A tryptophan on a β-strand is the landmark of this site on the target, a Bacillales protein annotated as ubiquinone biosynthesis O-methyltransferase, mitochondrial. Aromatic and aliphatic side chains surround it, with helices alongside and charged residues around the margins. The binder is a 66-residue minibinder with two helices and a C-terminal loop. All structures and effects on binding described here are predicted by computation, and none has been measured.

Target sequence: MTYGRFAYLYDRLMEDIPYDKWLQVLEEYSTKYKLEGKRLLDVACGTGELSCRFAMQGFQVTGVDLSEDMLAVATAKAEAEGFKIPFYQQNMAELEVMSQFDFITIFCDSINYLSSEQEVIQTFEGVANHLNENGLFLFDVHSEYKMENIFKDQTFTHIDEDICYIWNCFEGEFPLSVDHELTFFVSDLSKRKYDRVEEFHFQRTFPIQQYKIWLEQAGFETLHILGDLENHPPTEETERILFIARKKS

Starting binder sequence: MRRRRARRFRRLLAELLEEMVEERRRARRRGGEAGERRARALIRFYIRIFFHIVLNSGNLRELRQR

Computed backbone of the complex, before any changes:
Amino acid sequence: MTYGRFAYLYDRLMEDIPYDKWLQVLEEYSTKYKLEGKRLLDVACGTGELSCRFAMQGFQVTGVDLSEDMLAVATAKAEAEGFKIPFYQQNMAELEVMSQFDFITIFCDSINYLSSEQEVIQTFEGVANHLNENGLFLFDVHSEYKMENIFKDQTFTHIDEDICYIWNCFEGEFPLSVDHELTFFVSDLSKRKYDRVEEFHFQRTFPIQQYKIWLEQAGFETLHILGDLENHPPTEETERILFIARKKS
Amino acid sequence: MRRRRARRFRRLLAELLEEMVEERRRARRRGGEAGERRARALIRFYIRIFFHIVLNSGNLRELRQR
């Protein structure tokens, strides 16, 4: 592959993700709470799409993610766009960044990949330890509705000459959890066979009240809870819940 | 508008997966066990990218099997 083909397809596909809505929420509540600092930690930054958008708006961004492969994409993206964003490999439940921040974000349901309640608690504590006084913590999670009505017992399939995939969403071990099983069959034309490759991803969410309890225990005040990245509270069919919390002094 | 965007999204996803097939073939031409490991790692990377895109695009329901 030429470098340009993957990047082209990736960028085209990113156009369907409403990254501007996450940015708008960040900017609106930065203004509402009159935060003058610009230091932002983008936790679970993935491919760096939001990191670069935050940098374009004048935030001083640091990104962290567990996946070296994702960070390679993020670094290449930032360089191509002219941003100097430091990226580090870190586990969100064990943050060790040598800086303090005015904003910390954990966007795109990244908290839902944590394997236990204890890891969520540790993540909130780590975030609190890396925020300046009165700093904002923003994160989003899958709603209960999304887990029960969009994922649970659903199957997504594709059949093509070169690739077949089956993506099963099985009910997970815990309440409000799913196991995503992605099985790909990739043609091996030289051998008249298919290579079977599997990817598994666990996701679990919690009731809004449980997140609020954990936030308070970690020293946060929950300021707002938004539905589907809009300026209104969640409804019964909201799929994405976004929390905005402030570190207590 | 919504149906046109969904067909474009599915087409672009198909093109991404076609690129995965091409890249897998290139990795295997280097040969040996290293070539096979690289090919498999590359497929996993593309699957993760695919998963991320679909989860965050708002197009998930359009991929739901009827």

The first mutant is A14D/E15A/N59Y. In binder helix 1, Ala14 has no persistent partner, while Glu15 forms a salt bridge with target Arg5 and rests against target Leu9. Asn59, in the binder's loop, only grazes target Asp16. The mutant is expected to enhance affinity and becomes the best design so far, on which further mutations are made. Asp14 brushes target His158, Ala15 keeps target Leu9 but gives up the salt bridge, and Tyr59 lies against target Asp16. The added ring surface is a plausible source of the gain, although the three effects are not separated.

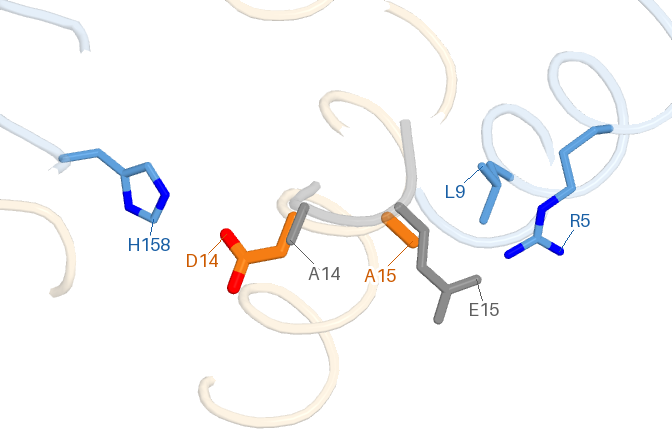
Binder mutations E15A and A14D are shown with old side chains in gray, new ones in orange, and target Arg5, Leu9 and His158 in blue. In every panel, a dashed line is a polar contact in that particular model; the text counts only contacts that most of the models share.

R28H/I43V alters a helix 1 arginine paired with target Asp195 and a helix 2 isoleucine touching target Val186 and Val197. Predicted affinity is essentially unchanged, and the mutations are not kept. His28 finds no lasting partner, Val43 reaches only target Val197, and binder Val21 leaves target Ile163. These lost contacts appear to contribute little.

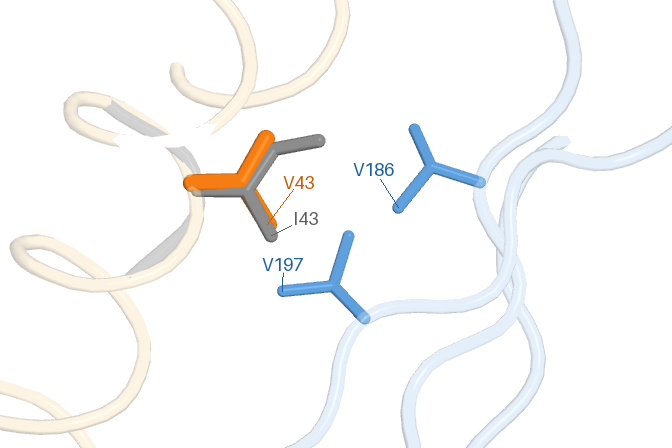
Binder mutation I43V is shown beside target Val186 and Val197.

In E19W/R44G, the original Glu19 of helix 1 leans on target Arg5. Arg44 of helix 2 lies across target Val197 and Glu199, forming a salt bridge with the latter and a hydrogen bond to the backbone of target Glu198. This pair is expected to reduce affinity and is set aside. Trp19 spreads over target Thr2, Arg5 and Phe6, but Gly44 scarcely reaches target Glu199. Losing the arginine's interactions may outweigh the new aromatic surface, and glycine also tends to destabilize helices.

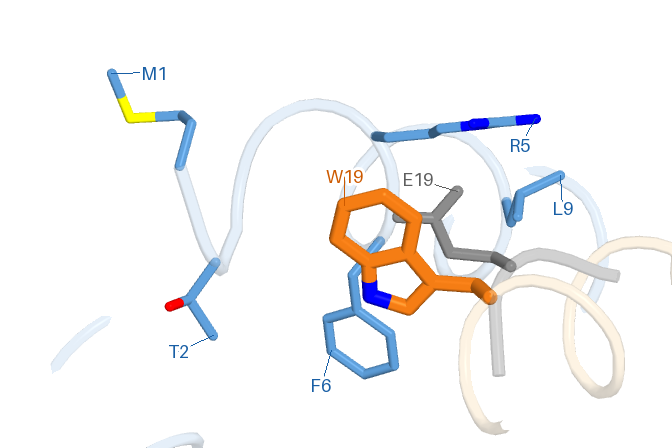
Binder mutation E19W is shown with target Met1, Thr2, Arg5, Phe6 and Leu9.

Y59N/Q65R changes the binder's loop, where Tyr59 rests on target Asp16 and Gln65 skims target Thr157. A reduction in affinity is expected, so neither mutation is retained. Asn59 makes only marginal contact with target Asp16 and Arg65 has no steady partner. Binder Ser57 now meets target Asp16, but probably cannot replace the broad surface of a tyrosine.

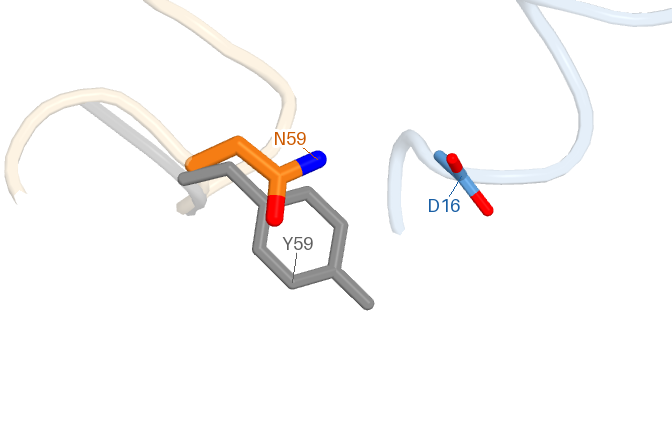
Binder mutation Y59N is shown next to target Asp16.

E19D/Y59N combines the same replacement of Tyr59, the partner of target Asp16, with a shortening of Glu19, which touches target Arg5. It too is expected to reduce affinity and is dropped. Asp19 gains a salt bridge to target Arg5 and a contact with target Leu9, while Asn59 again hardly meets target Asp16. Because this mutant and the previous one share Y59N, loss of the tyrosine is the likeliest cause.

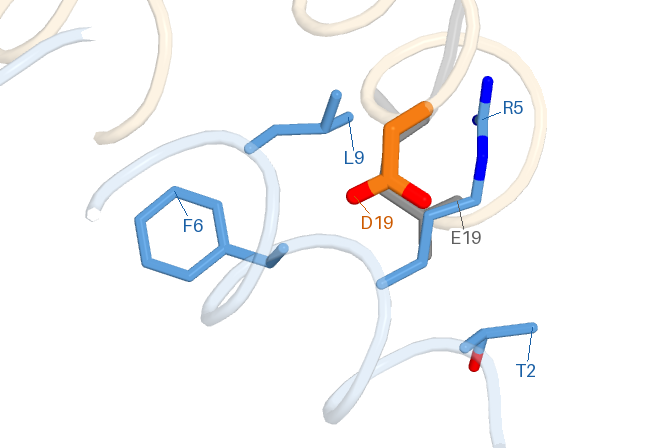
Binder mutation E19D is shown with target Thr2, Arg5, Phe6 and Leu9.

D14A/I43L/R44S replaces Asp14, which brushes target His158, Ile43, which covers target Val186 and Val197, and Arg44, which engages the target strand from Val197 to Glu199. Affinity is expected to be reduced, and the best design so far stands. Ala14 has no regular contact, Leu43 keeps both valines, and Ser44 offers just a hydrogen bond to target Glu199. As with glycine, a short side chain at binder position 44 seems a poor substitute for arginine's reach and charge.

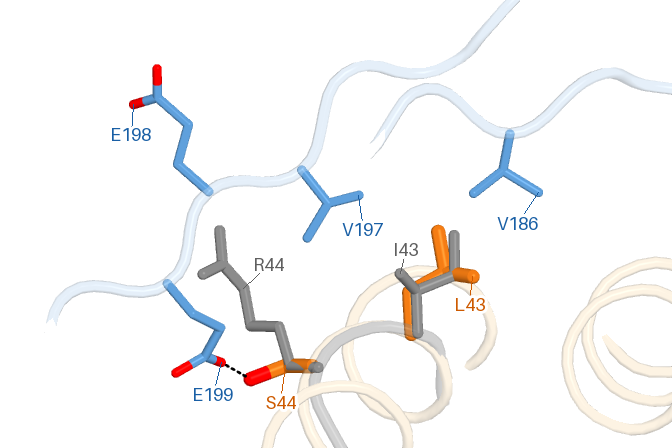
Binder mutations I43L and R44S are shown against target Val186, Val197, Glu198 and Glu199.

E19D/E23Q concerns two helix 1 glutamates, Glu19 beside target Arg5 and Glu23 hydrogen-bonded to target Thr2. No appreciable change in affinity is predicted, and the mutant is not adopted. Asp19 still touches target Arg5, here without a salt bridge, and Gln23 preserves the hydrogen bond, which apparently needs no charge. The tolerance of E19D further implicates Y59N in the earlier pairing.

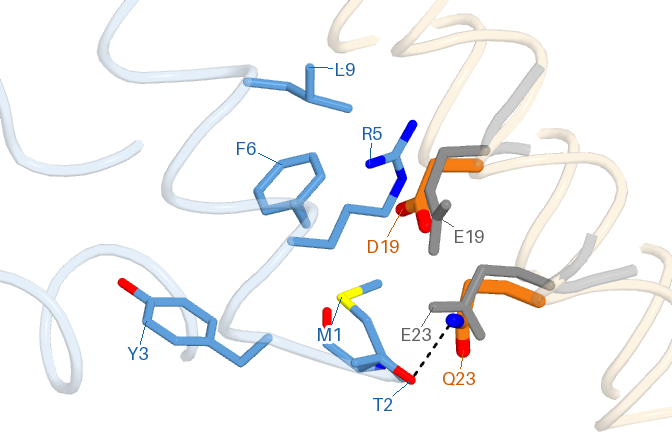
Binder mutations E19D and E23Q are shown near the target's N-terminal residues, including Thr2, Arg5 and Leu9.

E18H/R25L/F50V spans both binder helices. Glu18 sits near the like charge of target Asp160, Arg25 touches target Leu189, and Phe50 nestles among target Tyr165, Trp167, Leu182 and Phe184. The combination is expected to reduce affinity and is discarded. His18 hydrogen-bonds to target Asp160 and Asp162, and Leu25 keeps its partner, but Val50 retains only a glancing contact with target Phe184. Valine probably leaves a gap in this hydrophobic patch that the new polar contacts cannot offset.

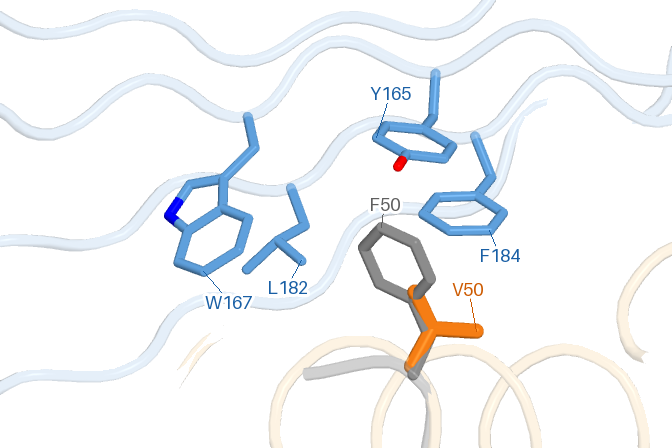
Binder mutation F50V is shown among target Tyr165, Trp167, Leu182 and Phe184.

In Y46F/I49L/L63Y, Tyr46 of helix 2 initially contacts target Phe6, Ile49 contacts target Phe6, Tyr10 and Met70, and Leu63 of the loop has no stable partner. Reduced affinity is expected, and the mutations are left behind. Phe46 stays on target Phe6, Leu49 loses target Met70, and Tyr63 gains packing and a hydrogen bond with target Tyr165. This mixture of gains and losses does not clearly explain the result.

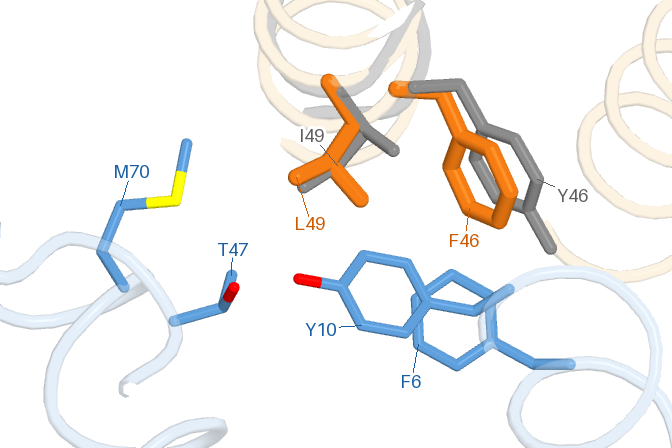
Binder mutations I49L and Y46F are shown with target Phe6, Tyr10, Thr47 and Met70.

R48E/F50V/Q65N replaces Arg48, salt-bridged to target Glu199, along with Phe50 in the patch around target Trp167 and Gln65 at the fringe of target Thr157. The mutant is expected to reduce affinity and is not carried forward. Glu48 touches target Met70 instead, and Val50 makes no sustained contact. Asn65 hydrogen-bonds to target Thr157 and, backbone to backbone, to target Thr155, while binder His52 loses its hydrogen bond to target Tyr19. Both the missing ring and the charge reversal near an acidic residue could contribute.

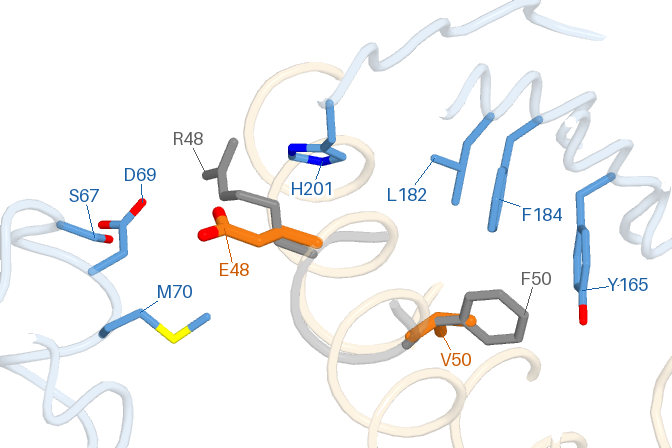
Binder mutations R48E and F50V are shown with target residues including Asp69, Met70, Tyr165, Leu182 and Phe184.

F9G/R61I changes Phe9 of helix 1, which lies on target Leu13 and Asp16, and Arg61 of the loop, which touches target Ile150 and pairs with target Glu239. The expected effect is to reduce affinity, so both original residues stay. Gly9 is almost out of reach of target Leu13 and Ile61 is disengaged, although binder Tyr59 gains contacts with target Leu13 and Asp16. Lost packing, a more flexible helix and the missing salt bridge are all plausible causes.

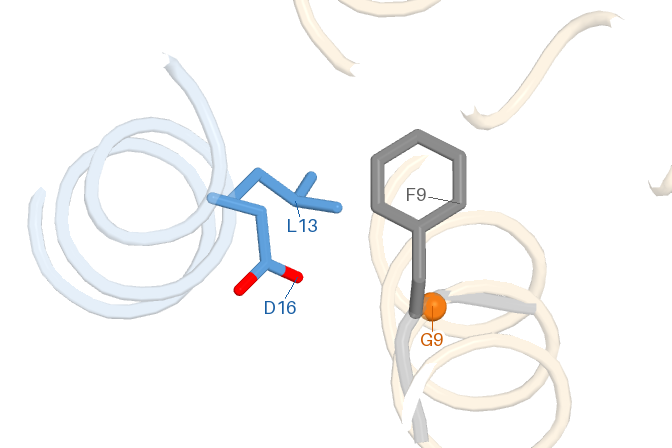
Binder mutation F9G is shown beside target Leu13 and Asp16.

L17R/Y46W/I49S affects Leu17, which sits on target Ile163, Tyr165 and Phe184, together with Tyr46 on target Phe6 and Ile49 on target Phe6, Tyr10 and Met70. This mutant is expected to reduce affinity greatly and is rejected. Arg17 forms a salt bridge with target Asp160 and keeps target Ile163, but leaves both aromatic rings. Trp46 remains on target Phe6, and Ser49 touches only target Tyr10. Placing polar groups on two hydrophobic surfaces probably costs both packing and desolvation energy, though the bulkier tryptophan may share the blame.

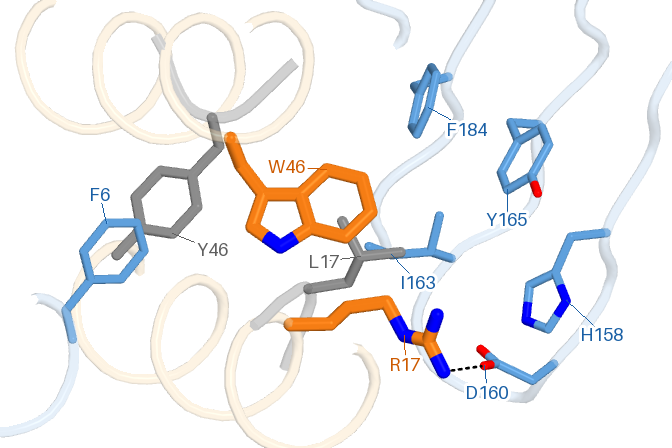
Binder mutations L17R and Y46W are shown with target Phe6, His158, Asp160, Ile163, Tyr165 and Phe184.

V54L/L55I modifies neighbors near the end of helix 2. Both original residues touch target Trp167, and Leu55 also meets target Phe151. The pair is expected to reduce affinity and is not kept. The new side chains have the same partners, and Ile55 adds a backbone hydrogen bond with target Lys146, but binder Phe50 loses target Trp167 and Leu182. Even conservative changes of shape may therefore dislodge an adjacent ring.

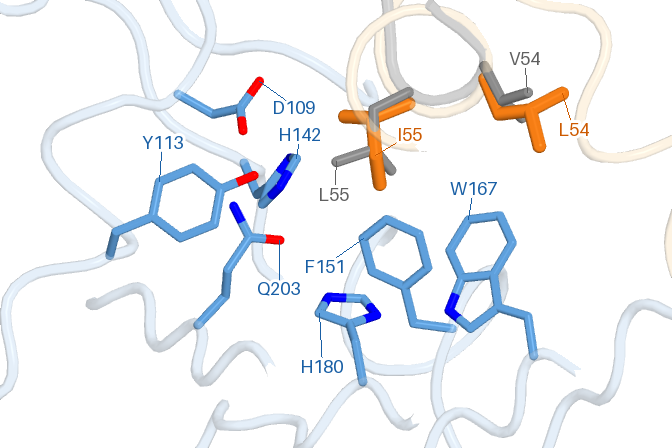
Binder mutations L55I and V54L are shown with target residues including Tyr113, Phe151, Trp167 and His180.

In R26H/R28K/I47Y, the outgoing Arg26 grazes target Thr2, Arg28 pairs with target Asp195, and Ile47 fits against target Leu182, Phe184, Val197 and Glu199. Predicted affinity is reduced, leaving the best design so far in place. Neither His26 nor Lys28 holds a contact, Tyr47 trades target Val197 for His201, and binder Arg24 loses a hydrogen bond to the backbone of target Ser187. Since the salt bridge at binder position 28 seems dispensable in R28H/I43V, an oversized tyrosine is a reasonable suspect.

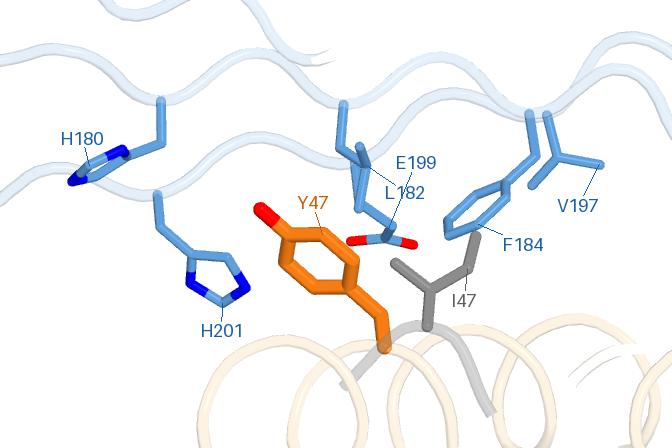
Binder mutation I47Y is shown against target His180, Leu182, Phe184, Val197, Glu199 and His201.

R8E/I49V/R64Q reverses the charge of Arg8, which pairs with target Glu15 and Asp16 but lies near target Arg12. It also changes Ile49, on target Phe6, Tyr10 and Met70, and Arg64, on target Phe156. Affinity is expected to stay about the same, and the mutant is not taken up. Glu8 pairs with target Arg12, Val49 loses only target Met70, and Gln64 keeps its packing while hydrogen-bonding to target Gln154. The exchanges may balance, and they suggest that losing target Met70 is not enough to explain the result for Y46F/I49L/L63Y.

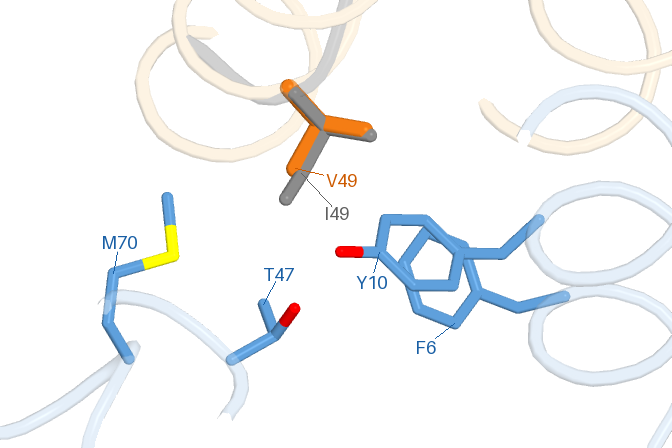
Binder mutation I49V is shown with target Phe6, Tyr10, Thr47 and Met70.

L16F/I43V enlarges Leu16, which contacts target Phe6 and Leu13, and trims Ile43, on target Val186 and Val197. The prediction is for similar affinity, so the best design so far is unchanged. Phe16 keeps the same partners, and Val43 again gives up target Val186. Both positions seem to allow some variation in hydrophobic size.

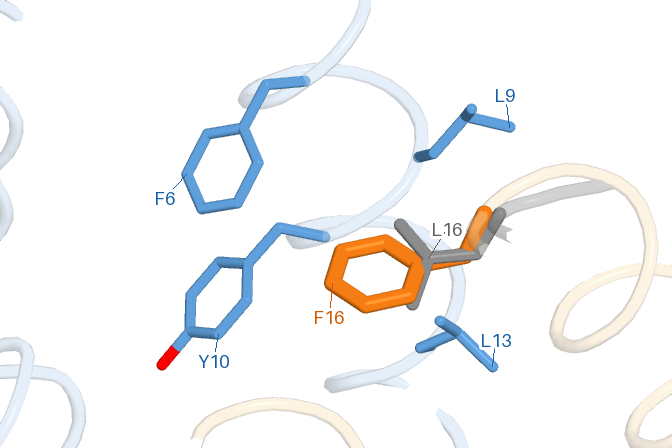
Binder mutation L16F is shown beside target Phe6, Leu9, Tyr10 and Leu13.

R24Y/N56Q makes one change in each helix. Arg24 rests on target Val186, hydrogen-bonds to the backbone of target Val186 and Ser187, and pairs with target Asp195. Asn56 touches target Ile17 and Cys108 and hydrogen-bonds to target Arg240. Together the mutations are expected to enhance affinity, and both are kept. Tyr24 lies against target Val186 and Asp195, hydrogen-bonding to the latter, while Gln56 retains the earlier contacts and adds a hydrogen bond to target Asp109. Binder Arg25 now hydrogen-bonds to target Ser187, and binder Arg29 reaches target Leu189. The gain may come from the ring's packing, glutamine's longer reach, or both.

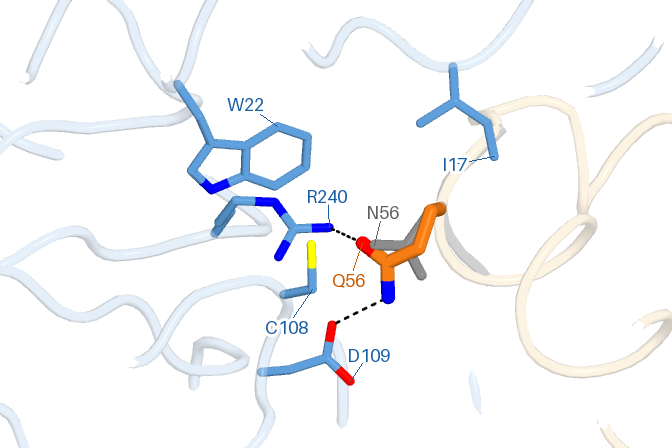
Binder mutation N56Q is shown with target Ile17, Trp22, Cys108, Asp109 and Arg240.

The best design overall is therefore A14D/E15A/R24Y/N56Q/N59Y. These mutations are expected to enhance affinity greatly over the starting binder, and the interface is modelled with confidence.

Final binder sequence: MRRRRARRFRRLLDALLEEMVEEYRRARRRGGEAGERRARALIRFYIRIFFHIVLQSGYLRELRQR

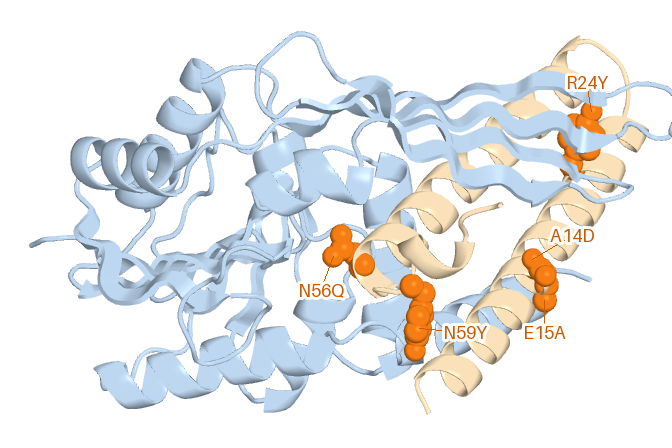
The whole final complex is shown with the target in pale blue, the binder in pale orange, and side chains that differ from the start as orange spheres.

Against this target, the predictions favor a closely fitted hydrophobic center on the strands around Trp167. The binder supplies phenylalanine at position 50 and aliphatic side chains at 17, 47, 54 and 55, with Phe51 and Leu60 also in contact but untested. The target's N-terminal helix is covered by hydrophobic binder residues at 9, 16, 46 and 49, with some latitude in size at 16 and 49. Around this center, the predictions favor binder arginines at 44 and 48 facing target Glu199 and at 61 facing target Glu239, tyrosines at 24 and 59 against target Asp195 and Asp16, and glutamine at 56 reaching target Asp109 and Arg240. Each preference is inferred from mutations made in combination. The predictions disfavor shrinking binder Phe50 or Tyr59, shortening Arg44, putting glycine at helical contact positions, making 17 and 49 polar, and enlarging or reshaping the neighbors of Phe50. Extra hydrogen bonds at the edge are not expected to make up for packing lost at the center.